Client: The target is a phage tail terminator protein from Sphingomonas. The site mixes greasy side chains on a helix and neighboring strands with charged residues and exposed backbone. How can a nanobody cover the hydrophobic surface while still giving the polar groups partners?

The target sequence: MHLALSPVVEQLKQGGYRNVEGLLEFADLREAPRAMPYLAVVPISEDAEGNKLSGRRDQLVYAGLSIMIVLDASRRHTAGIAEDVKTETDRVKDIVVGWTHPEASRPFDYRGGRLVQRLSSAGGSAVVWEVRVMAPYHLRKAS

The starting nanobody: DVQLQASGGGSVQAGGSLRLSCVASQNIDDFQFKGWYRQVPGSQRERVALIANENAFYAGSVEGRFTISRDNAKNSIYLQMNNLKPEDSAVYYCRAGFFLAYWGQGTQVTVSS

Here is the predicted structure of the unmutated complex.
Amino acid sequence: MHLALSPVVEQLKQGGYRNVEGLLEFADLREAPRAMPYLAVVPISEDAEGNKLSGRRDQLVYAGLSIMIVLDASRRHTAGIAEDVKTETDRVKDIVVGWTHPEASRPFDYRGGRLVQRLSSAGGSAVVWEVRVMAPYHLRKAS
Amino acid sequence: DVQLQASGGGSVQAGGSLRLSCVASQNIDDFQFKGWYRQVPGSQRERVALIANENAFYAGSVEGRFTISRDNAKNSIYLQMNNLKPEDSAVYYCRAGFFLAYWGQGTQVTVSS
């Protein structure tokens, strides 16, 4: 897999999010972050088209990413949690969908979202929602 | 609450191999992250290998020598460690979970020169 994660992190920060990390920074946290919304950028999978060239290699690769959104669910009614999820997912979509990653050949497309987890932590509860996006890049090699 | 049981550690000479196992009390497909970390006394725990969704990532010091894998039917995460070096000596901990992580109790690996 690779589109680099740091440009996505920076795009989200430029869009106003203060607490955004890539996969490895998030995986190295010693404690669950308390500042929310908290975003993590995580690769999903790649899917490649076959090579269509003779004597050279040029494959179109579709790289998928998850943007995980962690939201505070403490002291919220179910409708309030749903409204917060809508607000943050709409905002993440506005920042990322239609934006072209430096290594991609075309802008990110939205691929779906889902509830990943509900969890209790010290001092409250949280909801984790996933926004999935995908962008193509070219894998090119001389034969 | 999720329980992780790590095993497979031991003593081995440099160049040898070990296979670590970690058995979860529930379905490991429920966890976005599955990994192995290690800790040497006096140091912080460091990431060795991580499966995030479907992708495996390795620390540079172990890449090409260690392989993380999973067996969903057995709720197990494995670390195959080949060409072991004395600097690989540590307590190895398995991890499962995304935001709230669960940890195994650790298994000691000792590599002698």
């Amino acid at each position: 897999m690779h589109l680099a994660l740091s440009p996505v992190v920076e795009q989200l920060k430029q869009g106003g999010y203060r607490n955004v990390e890539g996969l490895l920074e998030f995986a190295d946290l010693r404690e669950a972050p308390r500042a929310m919304p908290y975003l993590a950028v995580v690769p999903i999978s790649e899917d490649a088209e076959g090579n269509k060239l003779s004597g050279r290699r040029d494959q179109l690769v579709y790289a998928g990413l998850s943007i995980m959104i962690v939201l505070d669910a403490s002291r919220r009614h179910t409708a309030g949690i749903a409204e917060d999820v809508k607000t943050e997912t709409d905002r993440v979509k506005d920042i990322v969908v239609g934006w072209t990653h430096p290594e991609a050949s075309r802008p990110f497309d939205y691929r779906g979202g889902r509830l990943v987890q509900r969890l209790s932590s010290a001092g409250g509860s949280a909801v984790v929602w996933e926004v999935r996006v995908m962008a193509p890049y070219h894998l090119r090699k001389a034969s | 609450d999720v329980q992780l049981q790590a095993s497979g550690g031991g003593s081995v000479q440099a160049g040898g191999s070990l296979r670590l196992s970690c058995v979860a009390s529930q379905n490991i497909d429920d966890f976005q992250f599955k990994g192995w970390y290690r800790q040497v006394p006096g140091s912080q725990r460091e990431r060795v290998a991580l499966i995030a969704n479907e992708n495996a990532f390795y620390a540079g010091s172990v890449e090409g020598r260690f392989t993380i894998s999973r067996d969903n039917a057995k709720n197990s995460i494995y670390l195959q460690m080949n060409n072991l070096k004395p600097e690989d000596s540590a307590v190895y901990y398995c991890r499962a979970g995304f935001f709230l992580a669960y940890w195994g109790q650790g298994t000691q690996v000792t590599v002698s020169s």

Consultant: A ranked series of variants lets us compare solutions. All structures and binding effects here come from prediction, not measurement. Numbering runs sequentially along each chain, without an antibody scheme.

At the start, binder F33, L50, A52 and F57 gather around target L23, while binder F98 and F99 in CDR3 cover target F26 and its hydrophobic neighbors. Binder Y37, R95, N53 and N55 hydrogen-bond to the target's backbone, and binder R47 forms a salt bridge with target D28. Each design is compared with the baseline, meaning the best so far.

Client: Does A52F weaken the interaction between the binder and the target?

Consultant: Yes, it is predicted to weaken it, so the baseline stays. The alanine, in CDR2, rests against target L23. Phenylalanine may be too bulky in these surroundings, but this design has no reliable bound structure to confirm that.

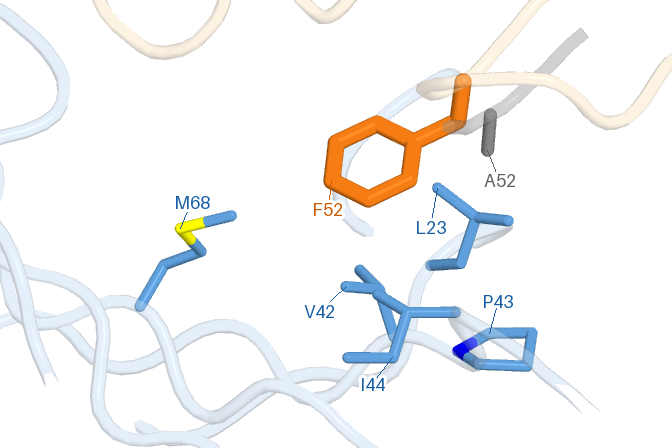
A52F near target L23, V42, P43, I44 and M68, with the old side chain gray, the new one orange and target residues blue. These views use one predicted model apiece and draw its polar contacts as dashes; the discussion ignores those that don't recur across predictions.

Client: I only have budget for variants that improve binding. Does R95M with F99L qualify?

Consultant: It doesn't; predicted binding falls sharply. In the baseline's CDR3, R95 hydrogen-bonds to the backbone of target A27, and F99 touches a broad patch including target F26, P33, V70 and L119. Methionine cannot donate that bond, and leucine offers less surface. Either could matter, but the new arrangement is uncertain and the effects cannot be separated.

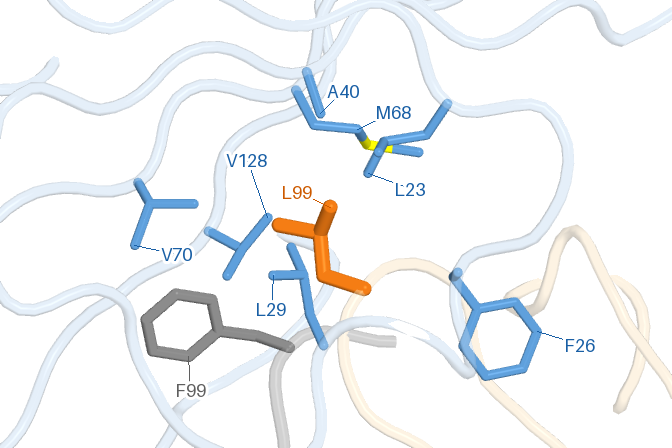
F99L amid target L23, F26, L29, A40, M68, V70 and V128.

Client: How does F33W change affinity for the target?

Consultant: It probably lowers it, by the prediction. F33, in CDR1, fits against target L23, F26, A27 and V42. The larger indole may suit that space less well, although its position cannot be assigned with confidence.

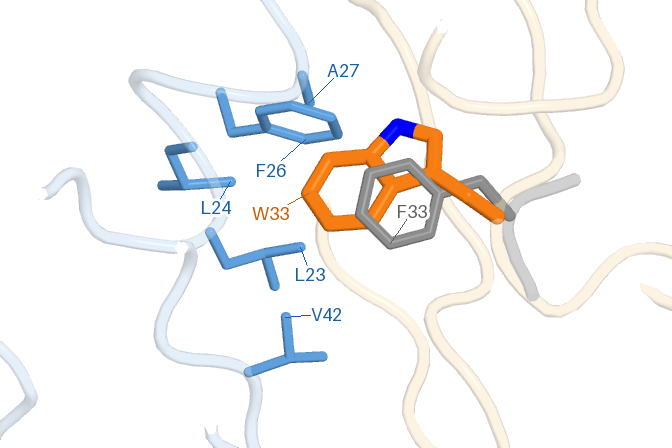
F33W, with the variant laid onto the earlier design's pose, beside target L23, L24, F26, A27 and V42.

Client: Does F33W combined with A52Y weaken the interaction?

Consultant: Yes, the predicted loss is large, and the starting design remains the baseline. Binder F33 and A52 both touch target L23, so enlarging them together might crowd it. Without a dependable model of the complex, that remains an inference.

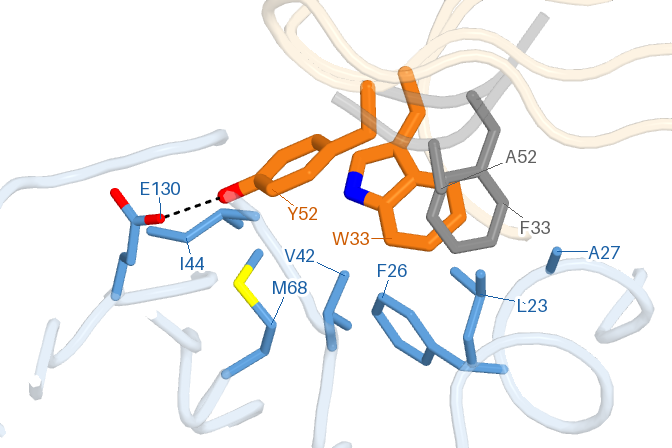
F33W and A52Y among target L23, F26, A27, V42, I44, M68 and E130.

Client: Does N55F earn a place in my budget?

Consultant: It does; predicted binding goes up, and this becomes the baseline. The asparagine, in CDR2, hydrogen-bonds to the backbone of target I44. Phenylalanine instead lies across target M1, P43, I44 and S45, while binder E54 gains a backbone-to-backbone bond with target I44. The ring plausibly buries more surface while the strand still has a polar partner.

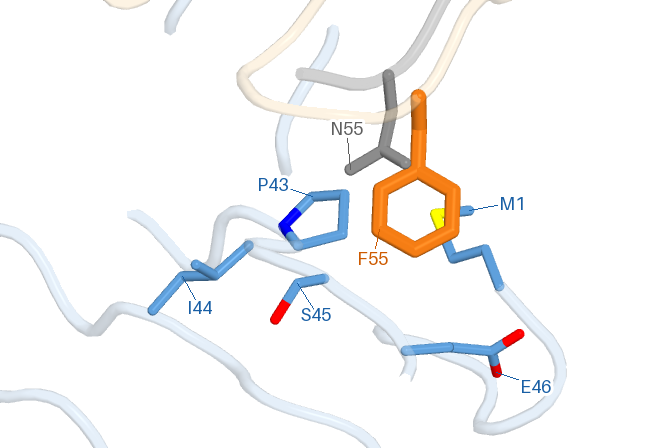
N55F beside target M1, P43, I44, S45 and E46.

Client: How do N53L and F55Y together change affinity?

Consultant: They are expected to lower it greatly. Binder N53 hydrogen-bonds to the backbone of target P43; leucine touches target V42 and I44 but cannot make that bond. Tyrosine at 55 meets target H2 and P43, leaving the phenylalanine's other partners, and binder E54 loses its backbone bond. Poorer pairing with the strand is a likely cost, though neither replacement can be blamed alone.

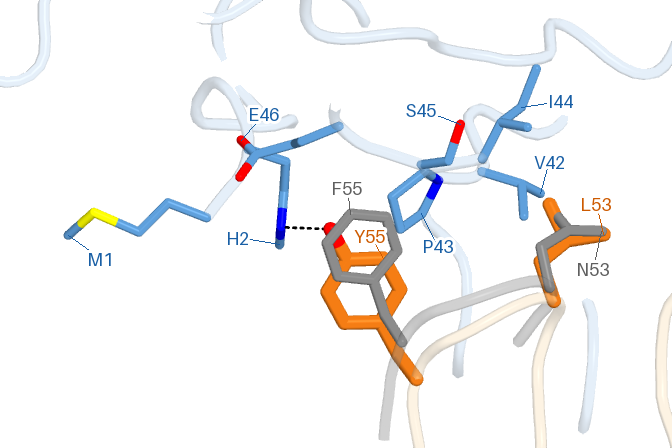
N53L and F55Y near target M1, H2 and V42 through E46.

Client: With F55 in place, does A52F weaken the interaction?

Consultant: Yes, and by a large predicted margin. The ring keeps alanine's contact with target L23 and also reaches V42 and M68. However, binder F33 loses target V42, and binder E54 loses its bond to target I44. In this background, the added contacts appear to come at the neighbors' expense.

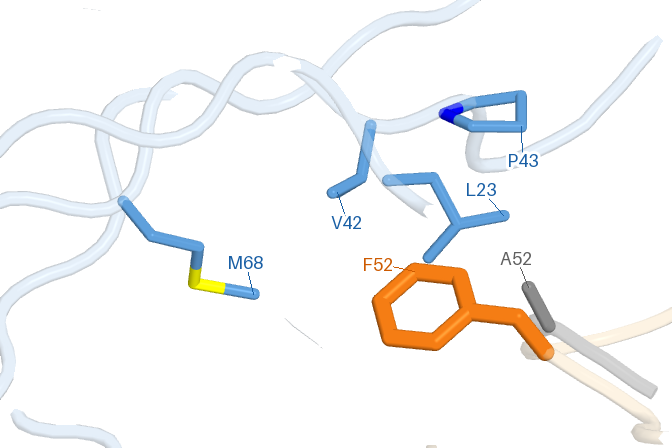
A52F with target L23, V42, P43 and M68.

Client: Does Q32A qualify as an improvement?

Consultant: It doesn't; computed binding is about flat, so Q32 stays. This CDR1 glutamine leans on target M68, whereas alanine has no lasting contact. Elsewhere, binder L100 picks up the target's A32. The glutamine seems to contribute little, or its loss is offset.

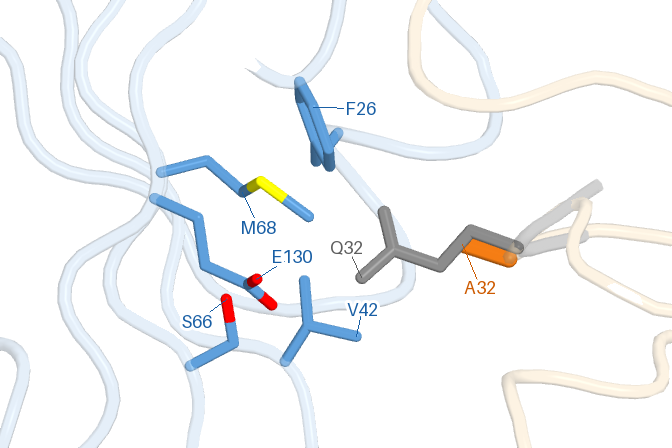
Q32A near target F26, V42, S66, M68 and E130.

Client: What does F33W with A52V do to affinity?

Consultant: It lowers the predicted affinity. Tryptophan touches the same target residues as F33, and valine keeps alanine's contact with target L23. Binder F99 gains target Y38, but the backbone bond between binder E54 and target I44 disappears. The enlarged side chains find no new partners and may nudge CDR2 out of position.

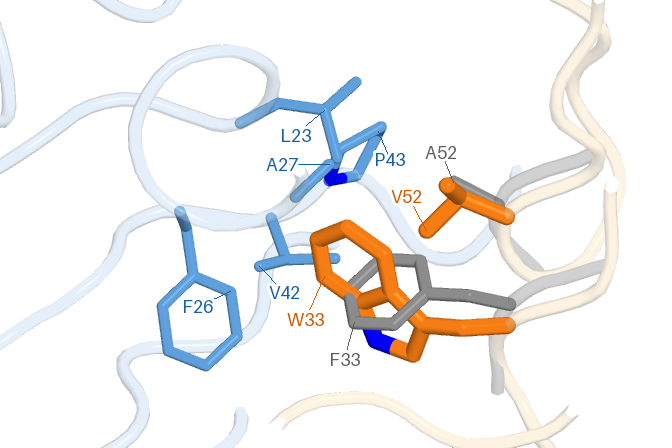
F33W and A52V beside target L23, F26, A27, V42 and P43.

Client: Does F98T weaken the interaction?

Consultant: No, the modelled interaction tightens, and F98T joins N55F in the baseline. Before this replacement, F98 already sits away from its starting patch, against target V116 and Q117. Threonine retains only V116. A small, partly polar side chain may fit this part of CDR3 more comfortably, but the contacts alone don't explain the gain.

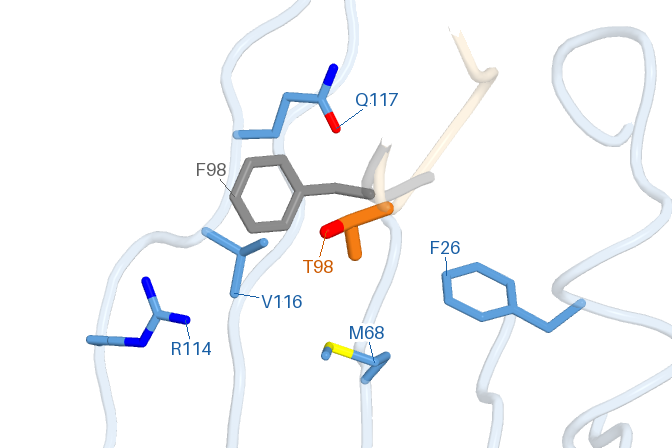
F98T near target F26, M68, R114, V116 and Q117.

Client: Is F55H with L100N worth paying for?

Consultant: No; predicted binding drops steeply. F55 spans target M1 and P43 through E46, whereas histidine touches only I44 and bonds to its backbone. In CDR3, L100 contacts target L29, R30, E31 and L119, but asparagine keeps only L119. New contacts, including a hydrogen bond from binder T98 to target Q117, accompany losses, including bonds to target D28 and E130. Both replacements give up hydrophobic coverage, so either may contribute.

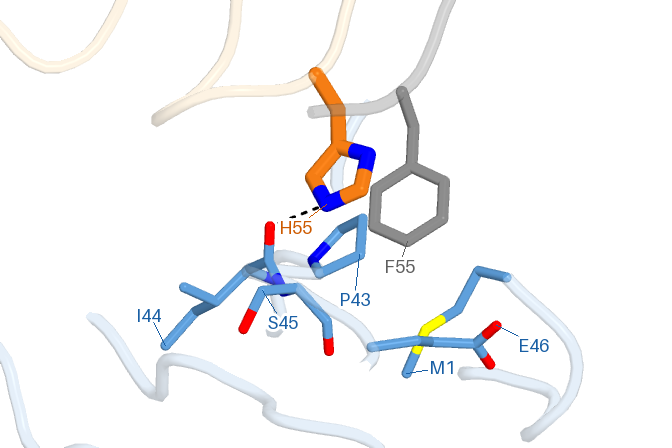
F55H beside target M1, P43, I44, S45 and E46.

Client: How does the reversal F55N, alone, change affinity?

Consultant: It is predicted to lower it greatly. Asparagine touches target P43 and restores the bond to the I44 backbone, but the ring's wider coverage goes, as does binder E54's contact with target S45. This isolates position 55 and suggests that broad packing is worth more there than a side-chain hydrogen bond.

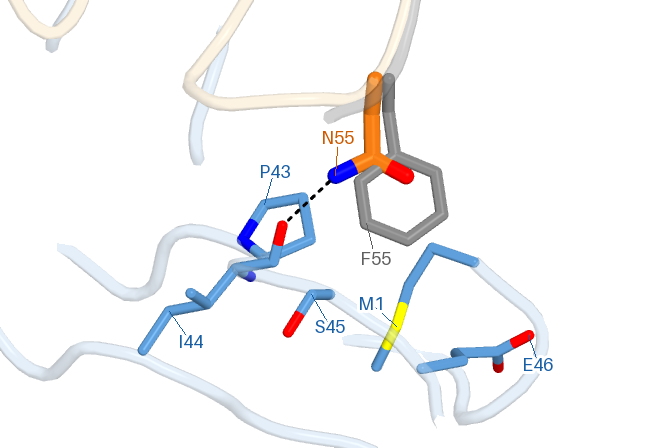
F55N alongside target M1 and P43 through E46.

Client: Does K34L with A52F weaken the interaction?

Consultant: No, it is predicted to tighten, and both replacements enter the baseline. Neither lysine nor leucine at 34, in CDR1, holds a contact with the target. F52 extends alanine's reach from target L23 to V42. Binder R95 gains a bond to the backbone of target L29, and binder F99 and L100 reach target M68 and F26, respectively. Meanwhile, binder Q32 lets go of target M68 and E130, and binder F33 of target L23.

Since A52F alone fares worse on earlier baselines, context appears decisive. L34 may help the binder accommodate the ring, but T98 is also present now, and no design isolates K34L.

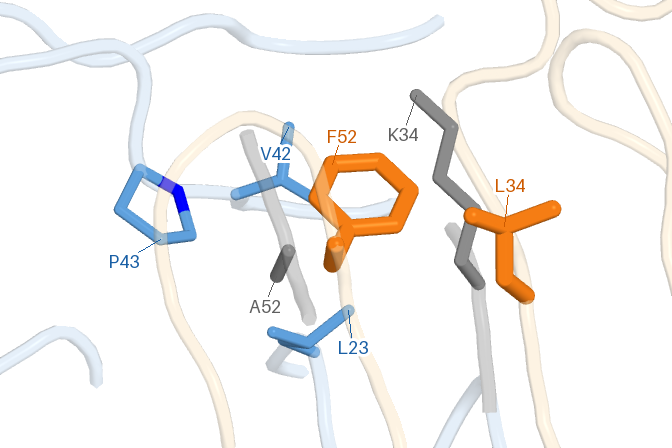
K34L and A52F, shown with target L23, V42 and P43.

Client: Does T98Y qualify for my budget?

Consultant: It doesn't; expected binding goes far down. Threonine touches target V116 and Q117, while tyrosine touches F26 and V116. Despite some new contacts elsewhere, binder F99 loses target M68 and its backbone bond to target Q117, and binder L100 loses target F26. A ring at 98 may compete with its CDR3 neighbors, which would also fit the F98T result.

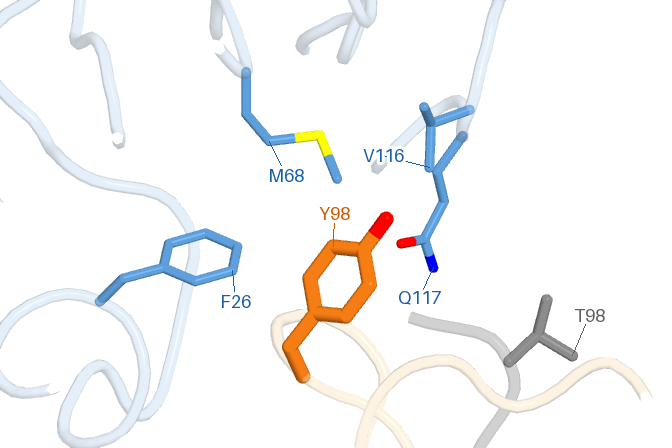
T98Y, with the old binder laid onto the new pose, near target F26, M68, V116 and Q117.

Client: How does L100N with Y102Q change affinity?

Consultant: The prediction is a large decrease, so the baseline stands. L100 now nestles among target F26, V70, L119 and V128, its backbone bonded to target Q117. Asparagine trades all this for a backbone-to-backbone bond with target R30. Y102, also in CDR3, only grazes target Q117 and L119, and glutamine makes no persistent contact. Binder F99 changes partners, and binder W103 loses its bond to target R30. Losing leucine's hydrophobic packing is a plausible cause, though Y102Q may share responsibility.

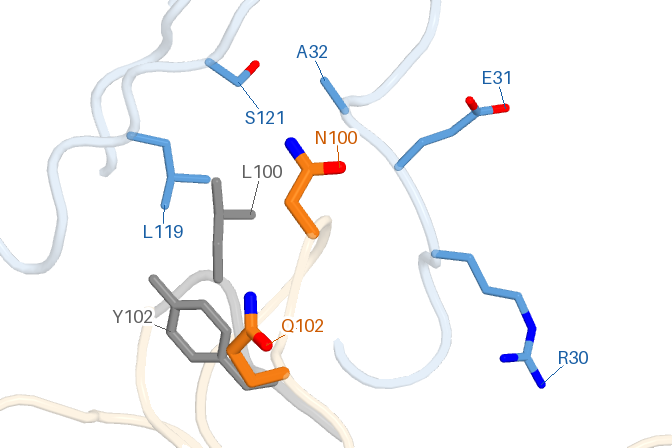
L100N and Y102Q, with the old binder laid onto the new pose, near target R30, E31, A32, L119 and S121.

Client: Which design is best overall?

Consultant: The one carrying K34L, A52F, N55F and F98T. Its predicted binding is far better than the starting design's, and its interface is modelled with confidence.

Its sequence: DVQLQASGGGSVQAGGSLRLSCVASQNIDDFQFLGWYRQVPGSQRERVALIFNEFAFYAGSVEGRFTISRDNAKNSIYLQMNNLKPEDSAVYYCRAGTFLAYWGQGTQVTVSS

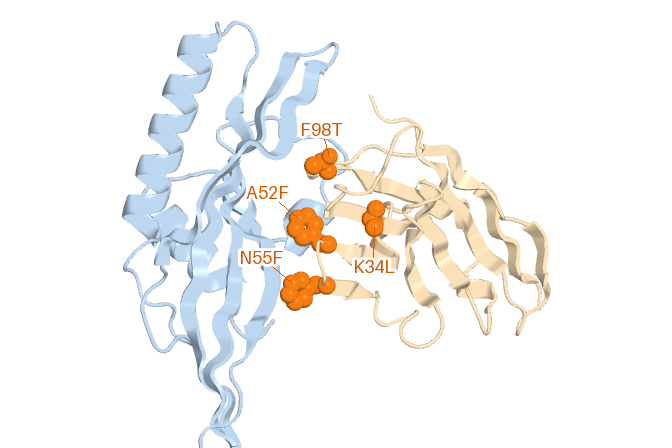
The whole final complex, with the target pale blue, the binder pale orange and side chains that differ from the start as orange spheres.

Client: So what does this target want from a binder?

Consultant: The predictions favor hydrophobic coverage bordered by hydrogen bonds to the target's backbone. Binder F55 covers target M1 and P43 through S45; binder L50, F52 and F57 surround target L23; and binder F33, F99 and L100 converge on target F26. Beside them, position 98 does better with a small threonine than with either aromatic residue tried.

The favored design also keeps its polar partners: binder N53 for the backbone of target P43, binder Y37 and R95 for that of target A27, and binder R47 for the charge of target D28. None of these is varied alone, so their individual worth is uncertain.

The predictions argue against asparagine at 55 and tryptophan at 33 and, from paired replacements only, against histidine or tyrosine at 55 and asparagine at 100. They favor phenylalanine at 52 only in the design that also has L34 and T98, so extra bulk there is best judged together with its surroundings.